# Designing a nanobody against a bacterial DUF2924 domain-containing protein

How should a nanobody meet a surface that mixes charged, polar and nonpolar groups? The site on this bacterial DUF2924 domain-containing protein spreads all three across helix, strand and loop, and any group the binder covers must trade its contact with water for a new partner. The structures and binding outcomes here are inferred by computation, not measured.

Target sequence: MHLRQSGDWIAKGVRFPAGTEFRAHHKGQTYLARVESGALVLNGKRYDSPSAAAVSITGSAVNGWRFWEGRLPGEASWKMIESLRRSVK

Starting nanobody: EVQLVESGGGLVRAGGSLRLSCAASLRTGNFRYYVMGWFRQDPGKEREFVAAIRIFDGSTSYPDSVKGRFTISKDNARNAVYLQMNNLKPEDTAVYYCAVDRDLVELSEEADYWGQGTQVTVSS

Co-folded model of the target and the binder:
């Protein structure tokens, strides 16, 4: 029996492998999150979108795709996660 | 994963009213962080945005074509949204699709989940 790769998180057509790291800066603080078990996990809580996780920090509506930077496993640099979405042709 | 169940469509004379309902069945996630609403589509045309509500803060959005006639509302206890359609016109005839986006920002054609649609027919 072959198991599907578990732990990856797919959002808006972007695949975030398990262990992908996220960071954001807000009001002088740095927040870190990670893909664990198929979701974005921040401070031990699971979120099903970057915006939900961002709102948990900011308390107001915010576009999480422009709030979080991501770093995929094995990559050295951080990228704004919006840049990982496929552009309209 | 979210499943959407729409109801309330039908046939009505011009000037009449209908109320659409859309209930979200959540296996995971949190209704509070969703934007929900409706699009409509005539055969052979692209889907047209009709109404949206951000569950977190209740803010609503409508195109000029329905503003003042349609009202979207939410029921957090039932994970549902409602579209009250008043003063209906023949040009409102379409299949109405419920949609949900988990990202809070806007409801667009890139929404995460879609209902199967409910027919609204407005006769002259």
């Amino acid at each position: 029996m072959h198991l599907r790769q578990s732990g990856d998180w797919i959002a808006k057509g972007v695949r975030f492998p398990a262990g992908t790291e996220f960071r954001a800066h807000h009001k002088g603080q740095t927040y870190l999150a990670r893909v664990e078990s198929g979701a974005l996990v921040l401070n031990g809580k699971r979120y099903d979108s970057p915006s939900a996780a961002a709102v948990s920090i900011t308390g107001s509506a915010v576009n999480g795709w422009r709030f979080w930077e991501g770093r995929l496993p094995g990559e050295a640099s951080w990228k704004m996660i919006e840049s990982l979405r496929r552009s309209v042709k | 994963e979210v499943q959407l169940v729409e109801s309330g469509g039908g046939l009505v004379r011009a000037g009449g009213s209908l109320r659409l309902s859309c209930a979200a069945s959540l296996r995971t996630g949190n209704f509070r962080y969703y934007v929900m609403g409706w699009f409509r589509q005539d055969p052979g045309k692209e889907r047209e945005f009709v109404a949206a509500i951000r569950i977190f803060d209740g803010s609503t959005s409508y195109p000029d074509s329905v503003k003042g006639r349609f009202t979207i509302s939410k029921d957090n206890a039932r994970n549902a949204v409602y579209l009250q359609m008043n003063n209906l016109k023949p040009e409102d005839t379409a299949v109405y699709y419920c949609a949900v986006d988990r990202d809070l920002v806007e409801l667009s054609e890139e929404a995460d989940y879609w209902g199967q649609g409910t027919q609204v027919t407005v006769s002259s």

Residues are numbered sequentially along each chain, not by an antibody scheme. Each variant makes one replacement in the incumbent, the best binder so far.

1. What would you expect from alanine in place of Val105, in the binder's CDR3? Result: Expect weaker binding. Alanine still rests against target Asn63, as valine does. Elsewhere, binder Tyr34 loses its hydrogen bond to target Asp48, while binder Phe56 gains contact with target Gly59. The smaller side chain may bury less surface, but the local contacts give no clear explanation.

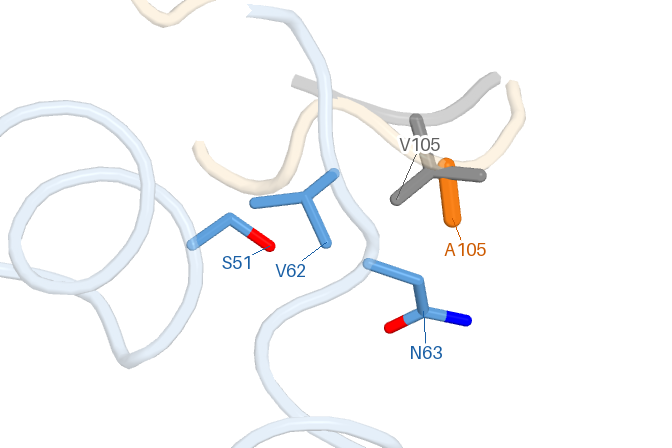
Alanine in place of Val105 near target Ser51, Val62 and Asn63, with the old side chain gray, the new one orange and target residues blue. Throughout, dashed lines are the polar contacts of just the one model drawn; some don't hold up in repeat predictions, and the text doesn't count them.

2. In which direction does binding move with leucine in place of Asn30, in CDR1? Result: Upward; predicted binding improves, and this variant becomes the incumbent. Asparagine only grazes target Asp48, whereas leucine settles against it, and binder Phe56 gains contact with target Gly59. Even a charged residue offers carbon atoms to pack against, which probably suits leucine.

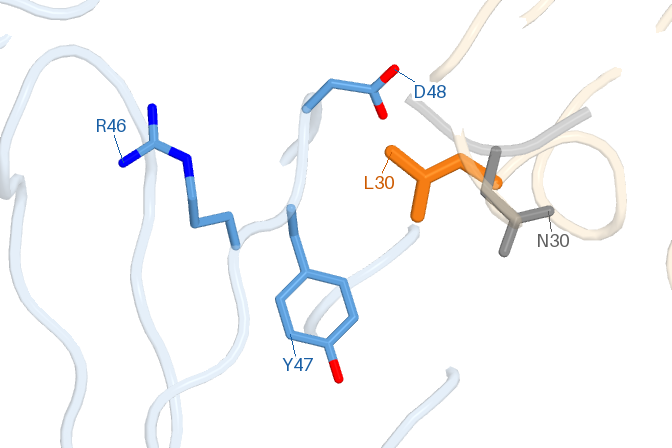
Leucine in place of Asn30, with target Arg46, Tyr47 and Asp48.

3. Is binding worse or better with asparagine in place of Asp112, in CDR3? Result: Far worse, as modelled. Aspartate forms a salt bridge with target Lys12, but the similarly sized, neutral asparagine finds no steady partner, suggesting that the charge matters. Binder Leu30 also loses target Asp48, and binder Asp103 loses contacts with target Ser51, although binder Phe56 reaches target Ala61.

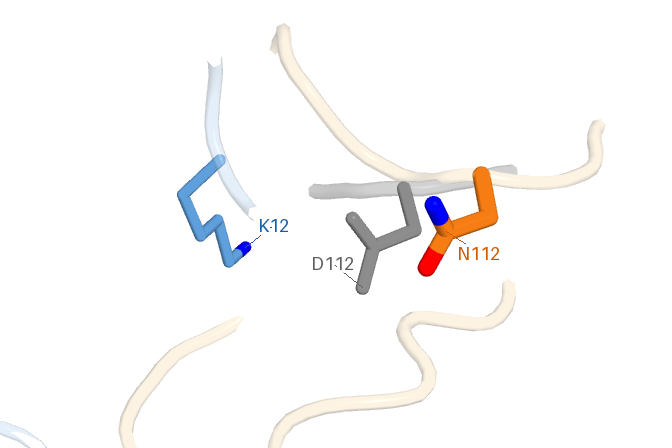
Asparagine in place of Asp112, with target Lys12.

4. Is there any benefit from aspartate in place of Leu30? Result: None; it is a predicted liability. The packing against target Asp48 disappears, and the new aspartate makes no lasting contact, plausibly because the two carboxylates repel. Binder Glu110 also loses its backbone hydrogen bond to target Lys12. Leu30 stays.

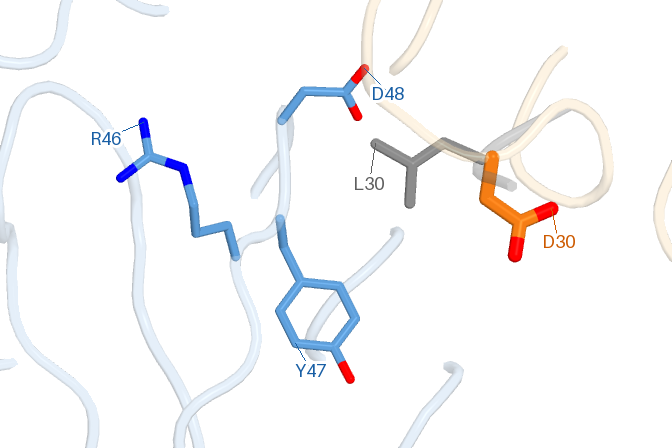
Aspartate in place of Leu30, with target Arg46, Tyr47 and Asp48.

5. What would you expect with tyrosine in place of Glu110, in CDR3? Result: Expect binding to weaken. In this incumbent, glutamate makes a salt bridge with target Arg85 and a backbone hydrogen bond with target Lys12. Tyrosine keeps neither and merely brushes Lys12. A neutral ring seems a poor substitute for an acid beside these positive groups.

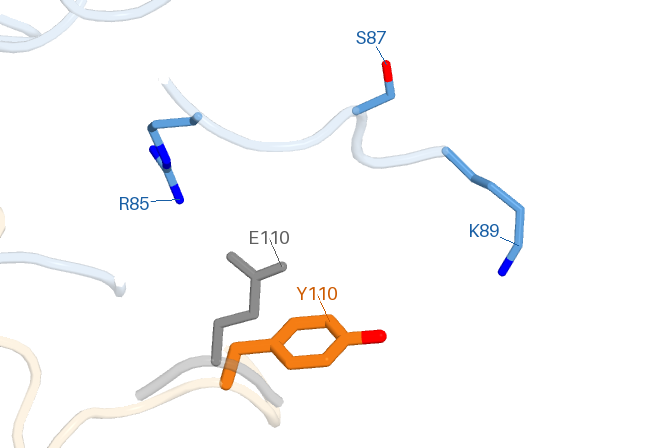
Tyrosine in place of Glu110, with target Arg85, Ser87 and Lys89.

6. Which way does binding shift with lysine in place of Val105? Result: Downward; computed binding deteriorates. Valine's packing against target Asn63 gives way to a positive charge close to target Lys12 and Arg85. Repulsion among like charges is the likely cost.

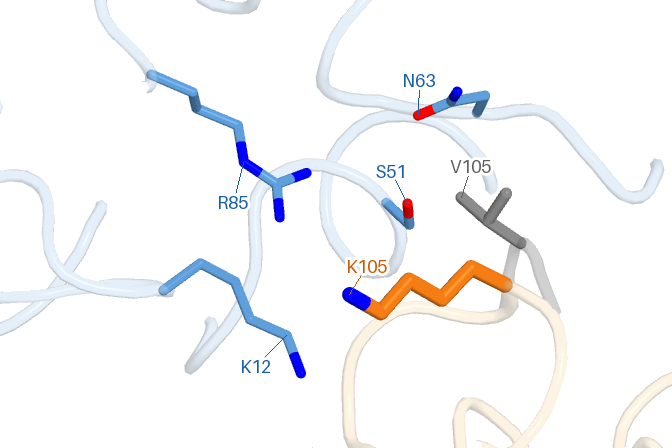
Lysine in place of Val105, with target Lys12, Ser51, Asn63 and Arg85.

7. Is binding worse or better with phenylalanine in place of Val105? Result: Far better, by prediction. Where valine lies against target Asn63, the ring spans target Ala61, Val62 and Asn63, and covering more of this loop probably drives the gain. Binder Leu30, Leu104 and Glu106 also pick up target Tyr47, Ala61 and Lys12, respectively, while binder Arg54 leaves Ala61 and binder Asp103 sheds some contacts. The new incumbent carries Leu30 and Phe105.

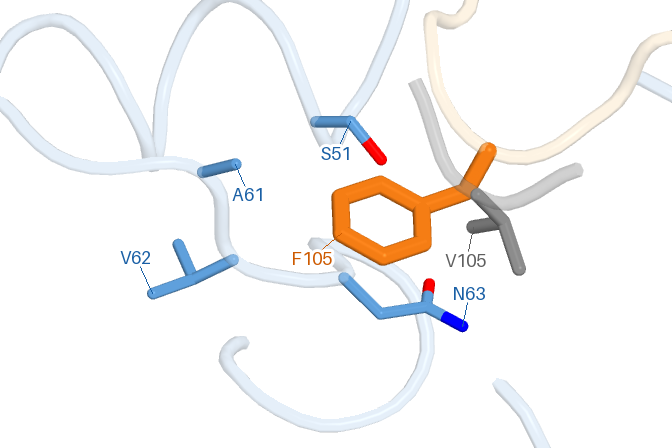
Phenylalanine in place of Val105, with target Ser51, Ala61, Val62 and Asn63.

8. Does phenylalanine in place of Asp101, in CDR3, bring any benefit? Result: None; it is modelled as a liability. Aspartate pairs with target Lys12 in a salt bridge, whereas the ring makes no consistent target contact. The replacement apparently gives up a charge pair for no packing in return.

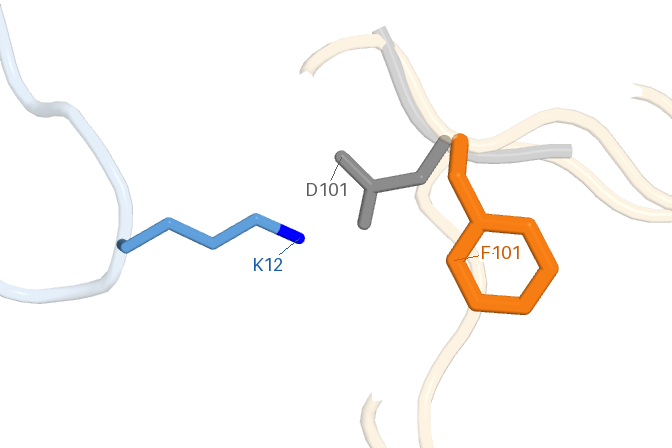
Phenylalanine in place of Asp101, with target Lys12.

9. What should happen with tyrosine in place of Glu106, in CDR3? Result: Expect weaker binding. Glutamate lies against target Lys12 and Trp65 and forms a salt bridge with target Arg85. Tyrosine packs against target Asn63, Trp65 and Arg85 and hydrogen bonds to Asn63 and Arg85. These neutral contacts seem insufficient to repay the lost charge pair.

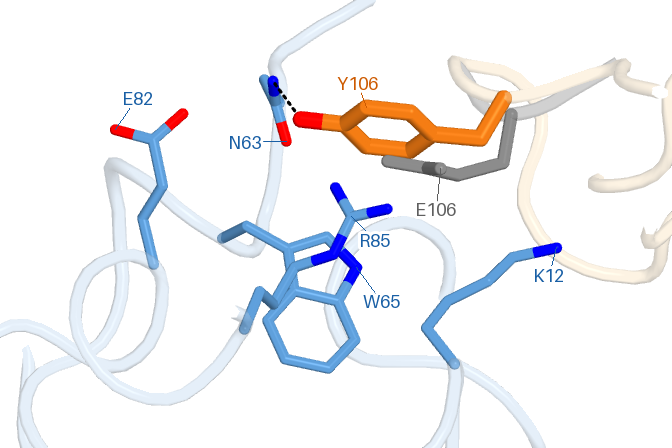
Tyrosine in place of Glu106, with target Lys12, Asn63, Trp65, Glu82 and Arg85.

10. In which direction does methionine in place of Phe105 move binding? Result: Downward, in the prediction. Methionine contacts target Ser51 and Val55 instead of the target loop from Ala61 to Asn63. The salt bridge to target Arg85 also passes from binder Glu106 to binder Glu110. A flexible chain may cover that loop less well than a flat ring, although both are hydrophobic.

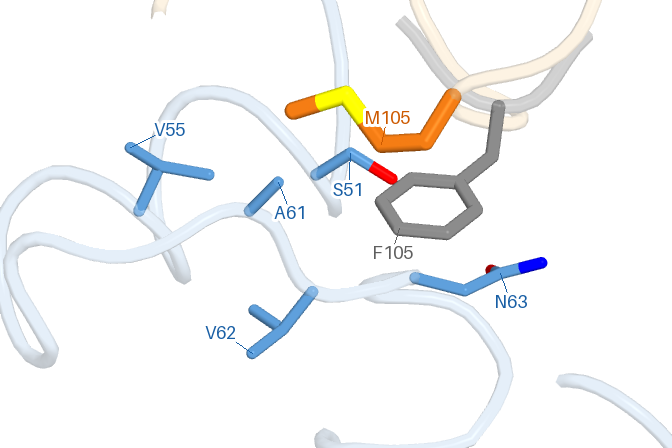
Methionine in place of Phe105, with target Ser51, Val55, Ala61, Val62 and Asn63.

11. Is binding worse or better with tryptophan in place of Phe105? Result: Neither; predicted binding is about the same, and Phe105 stays. Tryptophan keeps target Val62 and Asn63, while binder Arg54 takes over contact with target Ala61. Binder Glu106 and Asp112 lose their salt bridges. Another aromatic ring appears acceptable here, though the contacts do not explain why those losses cost so little.

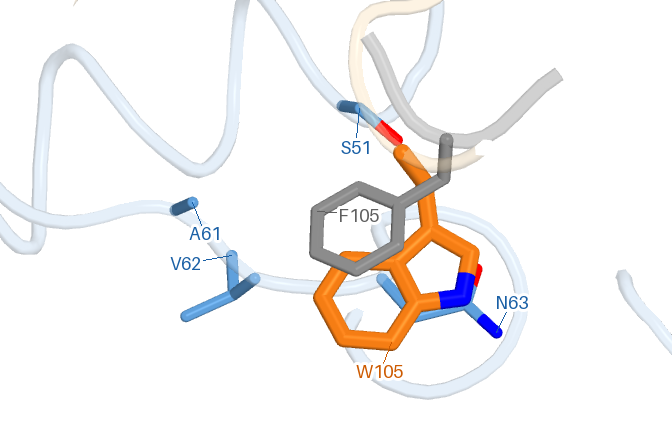
Tryptophan in place of Phe105, with target Ser51, Ala61, Val62 and Asn63.

12. Is anything gained from glutamine in place of Leu104, in CDR3? Result: No; computed binding suffers. Leucine nestles against target Ser51, Val55 and Ala61, all of which glutamine only skims. This largely nonpolar patch probably offers an amide little compensation for leaving water.

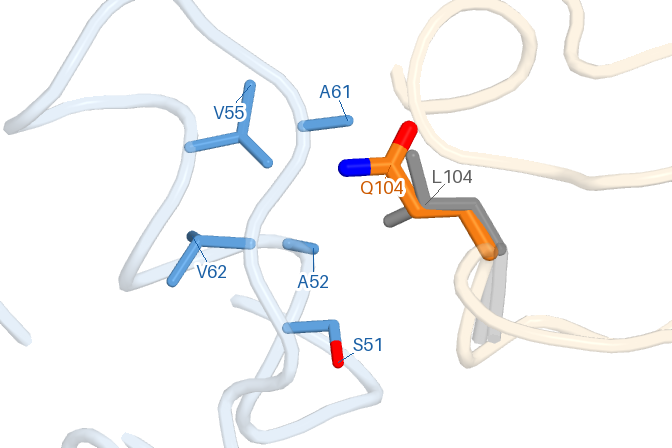
Glutamine in place of Leu104, with target Ser51, Ala52, Val55, Ala61 and Val62.

13. What would you expect from proline in place of Phe105? Result: Expect much weaker binding. Proline retains target Asn63 but loses target Ala61 and Val62, and neighbouring binder Leu104 loses its packing against target Ser51 and Ala61. Besides removing the aromatic surface, proline restricts the backbone and may distort this part of CDR3.

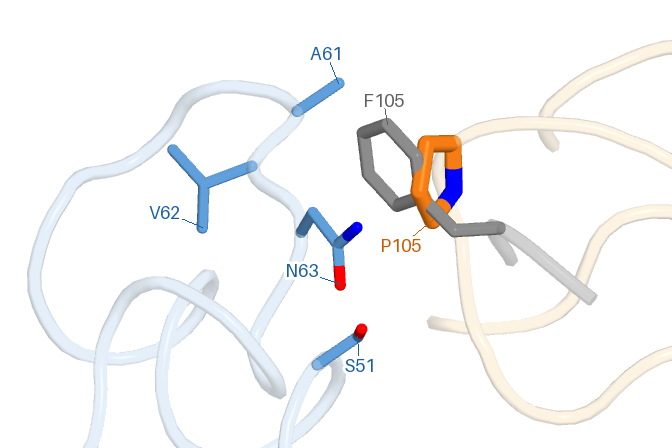
Proline in place of Phe105, with target Ser51, Ala61, Val62 and Asn63.

14. Which way does binding go with isoleucine in place of Leu104? Result: Downward; modelled binding declines. Leucine's close fit with target Ser51, Val55 and Ala61 becomes glancing contact with target Ser51, Ala61 and Val62. The side chains are isomers, so shape is the likely cause: isoleucine branches nearer the backbone.

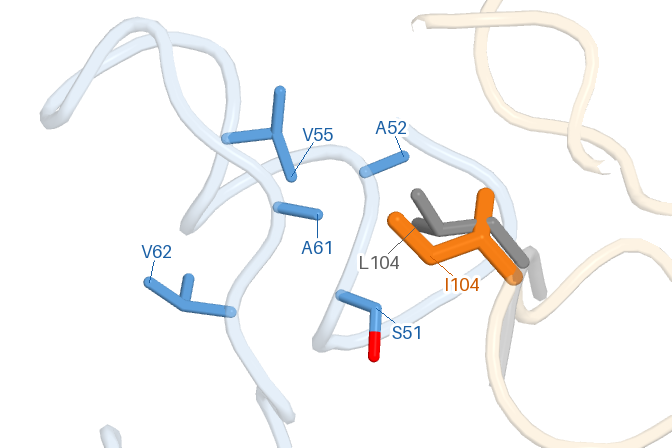
Isoleucine in place of Leu104, with target Ser51, Ala52, Val55, Ala61 and Val62.

15. Is binding worse or better with tryptophan in place of Tyr33, in CDR1? Result: Far worse, by prediction. Both rings sit against target Ala52 and Val55. However, binder Leu30 loses target Tyr47 and Asp48, and binder Phe56 loses target Ser60. The larger ring may keep its own contacts while displacing its neighbours.

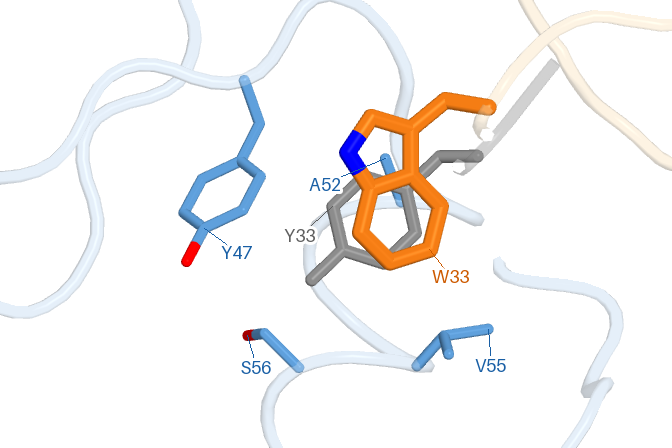
Tryptophan in place of Tyr33, with target Tyr47, Ala52, Val55 and Ser56.

16. Is there any benefit from isoleucine in place of Leu30? Result: None; it is a large predicted liability. Leucine rests against target Tyr47 and Asp48, whereas isoleucine hardly reaches Asp48, and binder Tyr34 loses its hydrogen bond to that residue. Branching near the backbone may again spoil the fit.

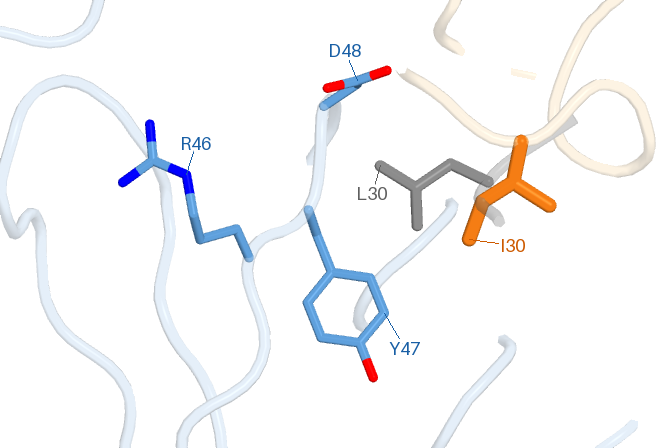
Isoleucine in place of Leu30, with target Arg46, Tyr47 and Asp48.

17. What should happen with threonine in place of Leu30? Result: Expect far weaker binding. Threonine loses target Tyr47 and only grazes target Asp48, and the hydrogen bond from binder Tyr34 again disappears. Polar threonine and nonpolar isoleucine both branch at the beta carbon, so their shared losses point to shape more than polarity.

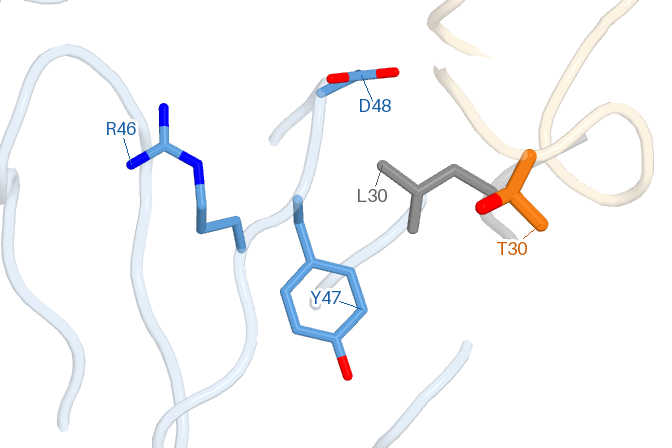
Threonine in place of Leu30, with target Arg46, Tyr47 and Asp48.

The best design overall is variant 7, with leucine in place of Asn30 and phenylalanine in place of Val105. It is predicted to bind far better than the starting nanobody, and its interface is modelled with confidence.

Final sequence: EVQLVESGGGLVRAGGSLRLSCAASLRTGLFRYYVMGWFRQDPGKEREFVAAIRIFDGSTSYPDSVKGRFTISKDNARNAVYLQMNNLKPEDTAVYYCAVDRDLFELSEEADYWGQGTQVTVSS

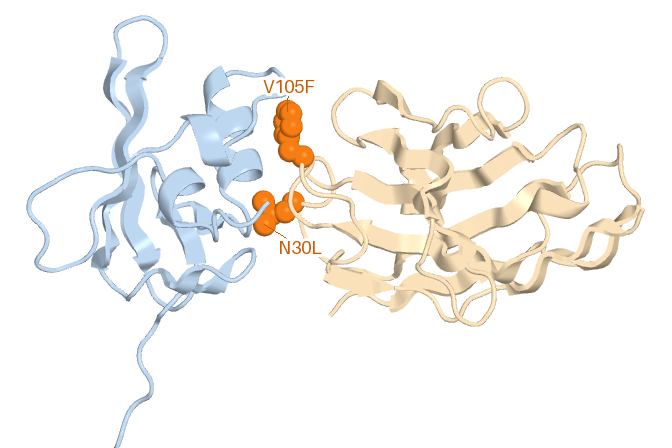
The final complex, with the target pale blue, the binder pale orange and the replaced side chains, Leu30 and Phe105, as orange spheres.

What does this target want from a binder? The predictions favor nonpolar side chains of particular shapes: an aromatic ring at binder position 105 across the target loop from Ala61 to Asn63, leucine at 104 against target Ser51, Val55 and Ala61, leucine at 30 against target Tyr47 and Asp48, and tyrosine at 33 against target Ala52 and Val55.

They also favor acids facing the target's positive groups, with binder Asp101 and Asp112 paired to target Lys12 and binder Glu106 to target Arg85. Glutamate is preferred to tyrosine at binder position 110, although its salt bridge is absent from the final interface. Binder Tyr34, Phe56, Arg102 and Asp103 supply further packing and hydrogen bonds, but no variant tests them.

The predictions disfavor removing those acids, placing like charges together, putting beta-branched residues at binder position 30, using glutamine or isoleucine at 104, enlarging 33 to tryptophan, and trading the aromatic ring at 105 for a small side chain, a flexible one or, especially, proline.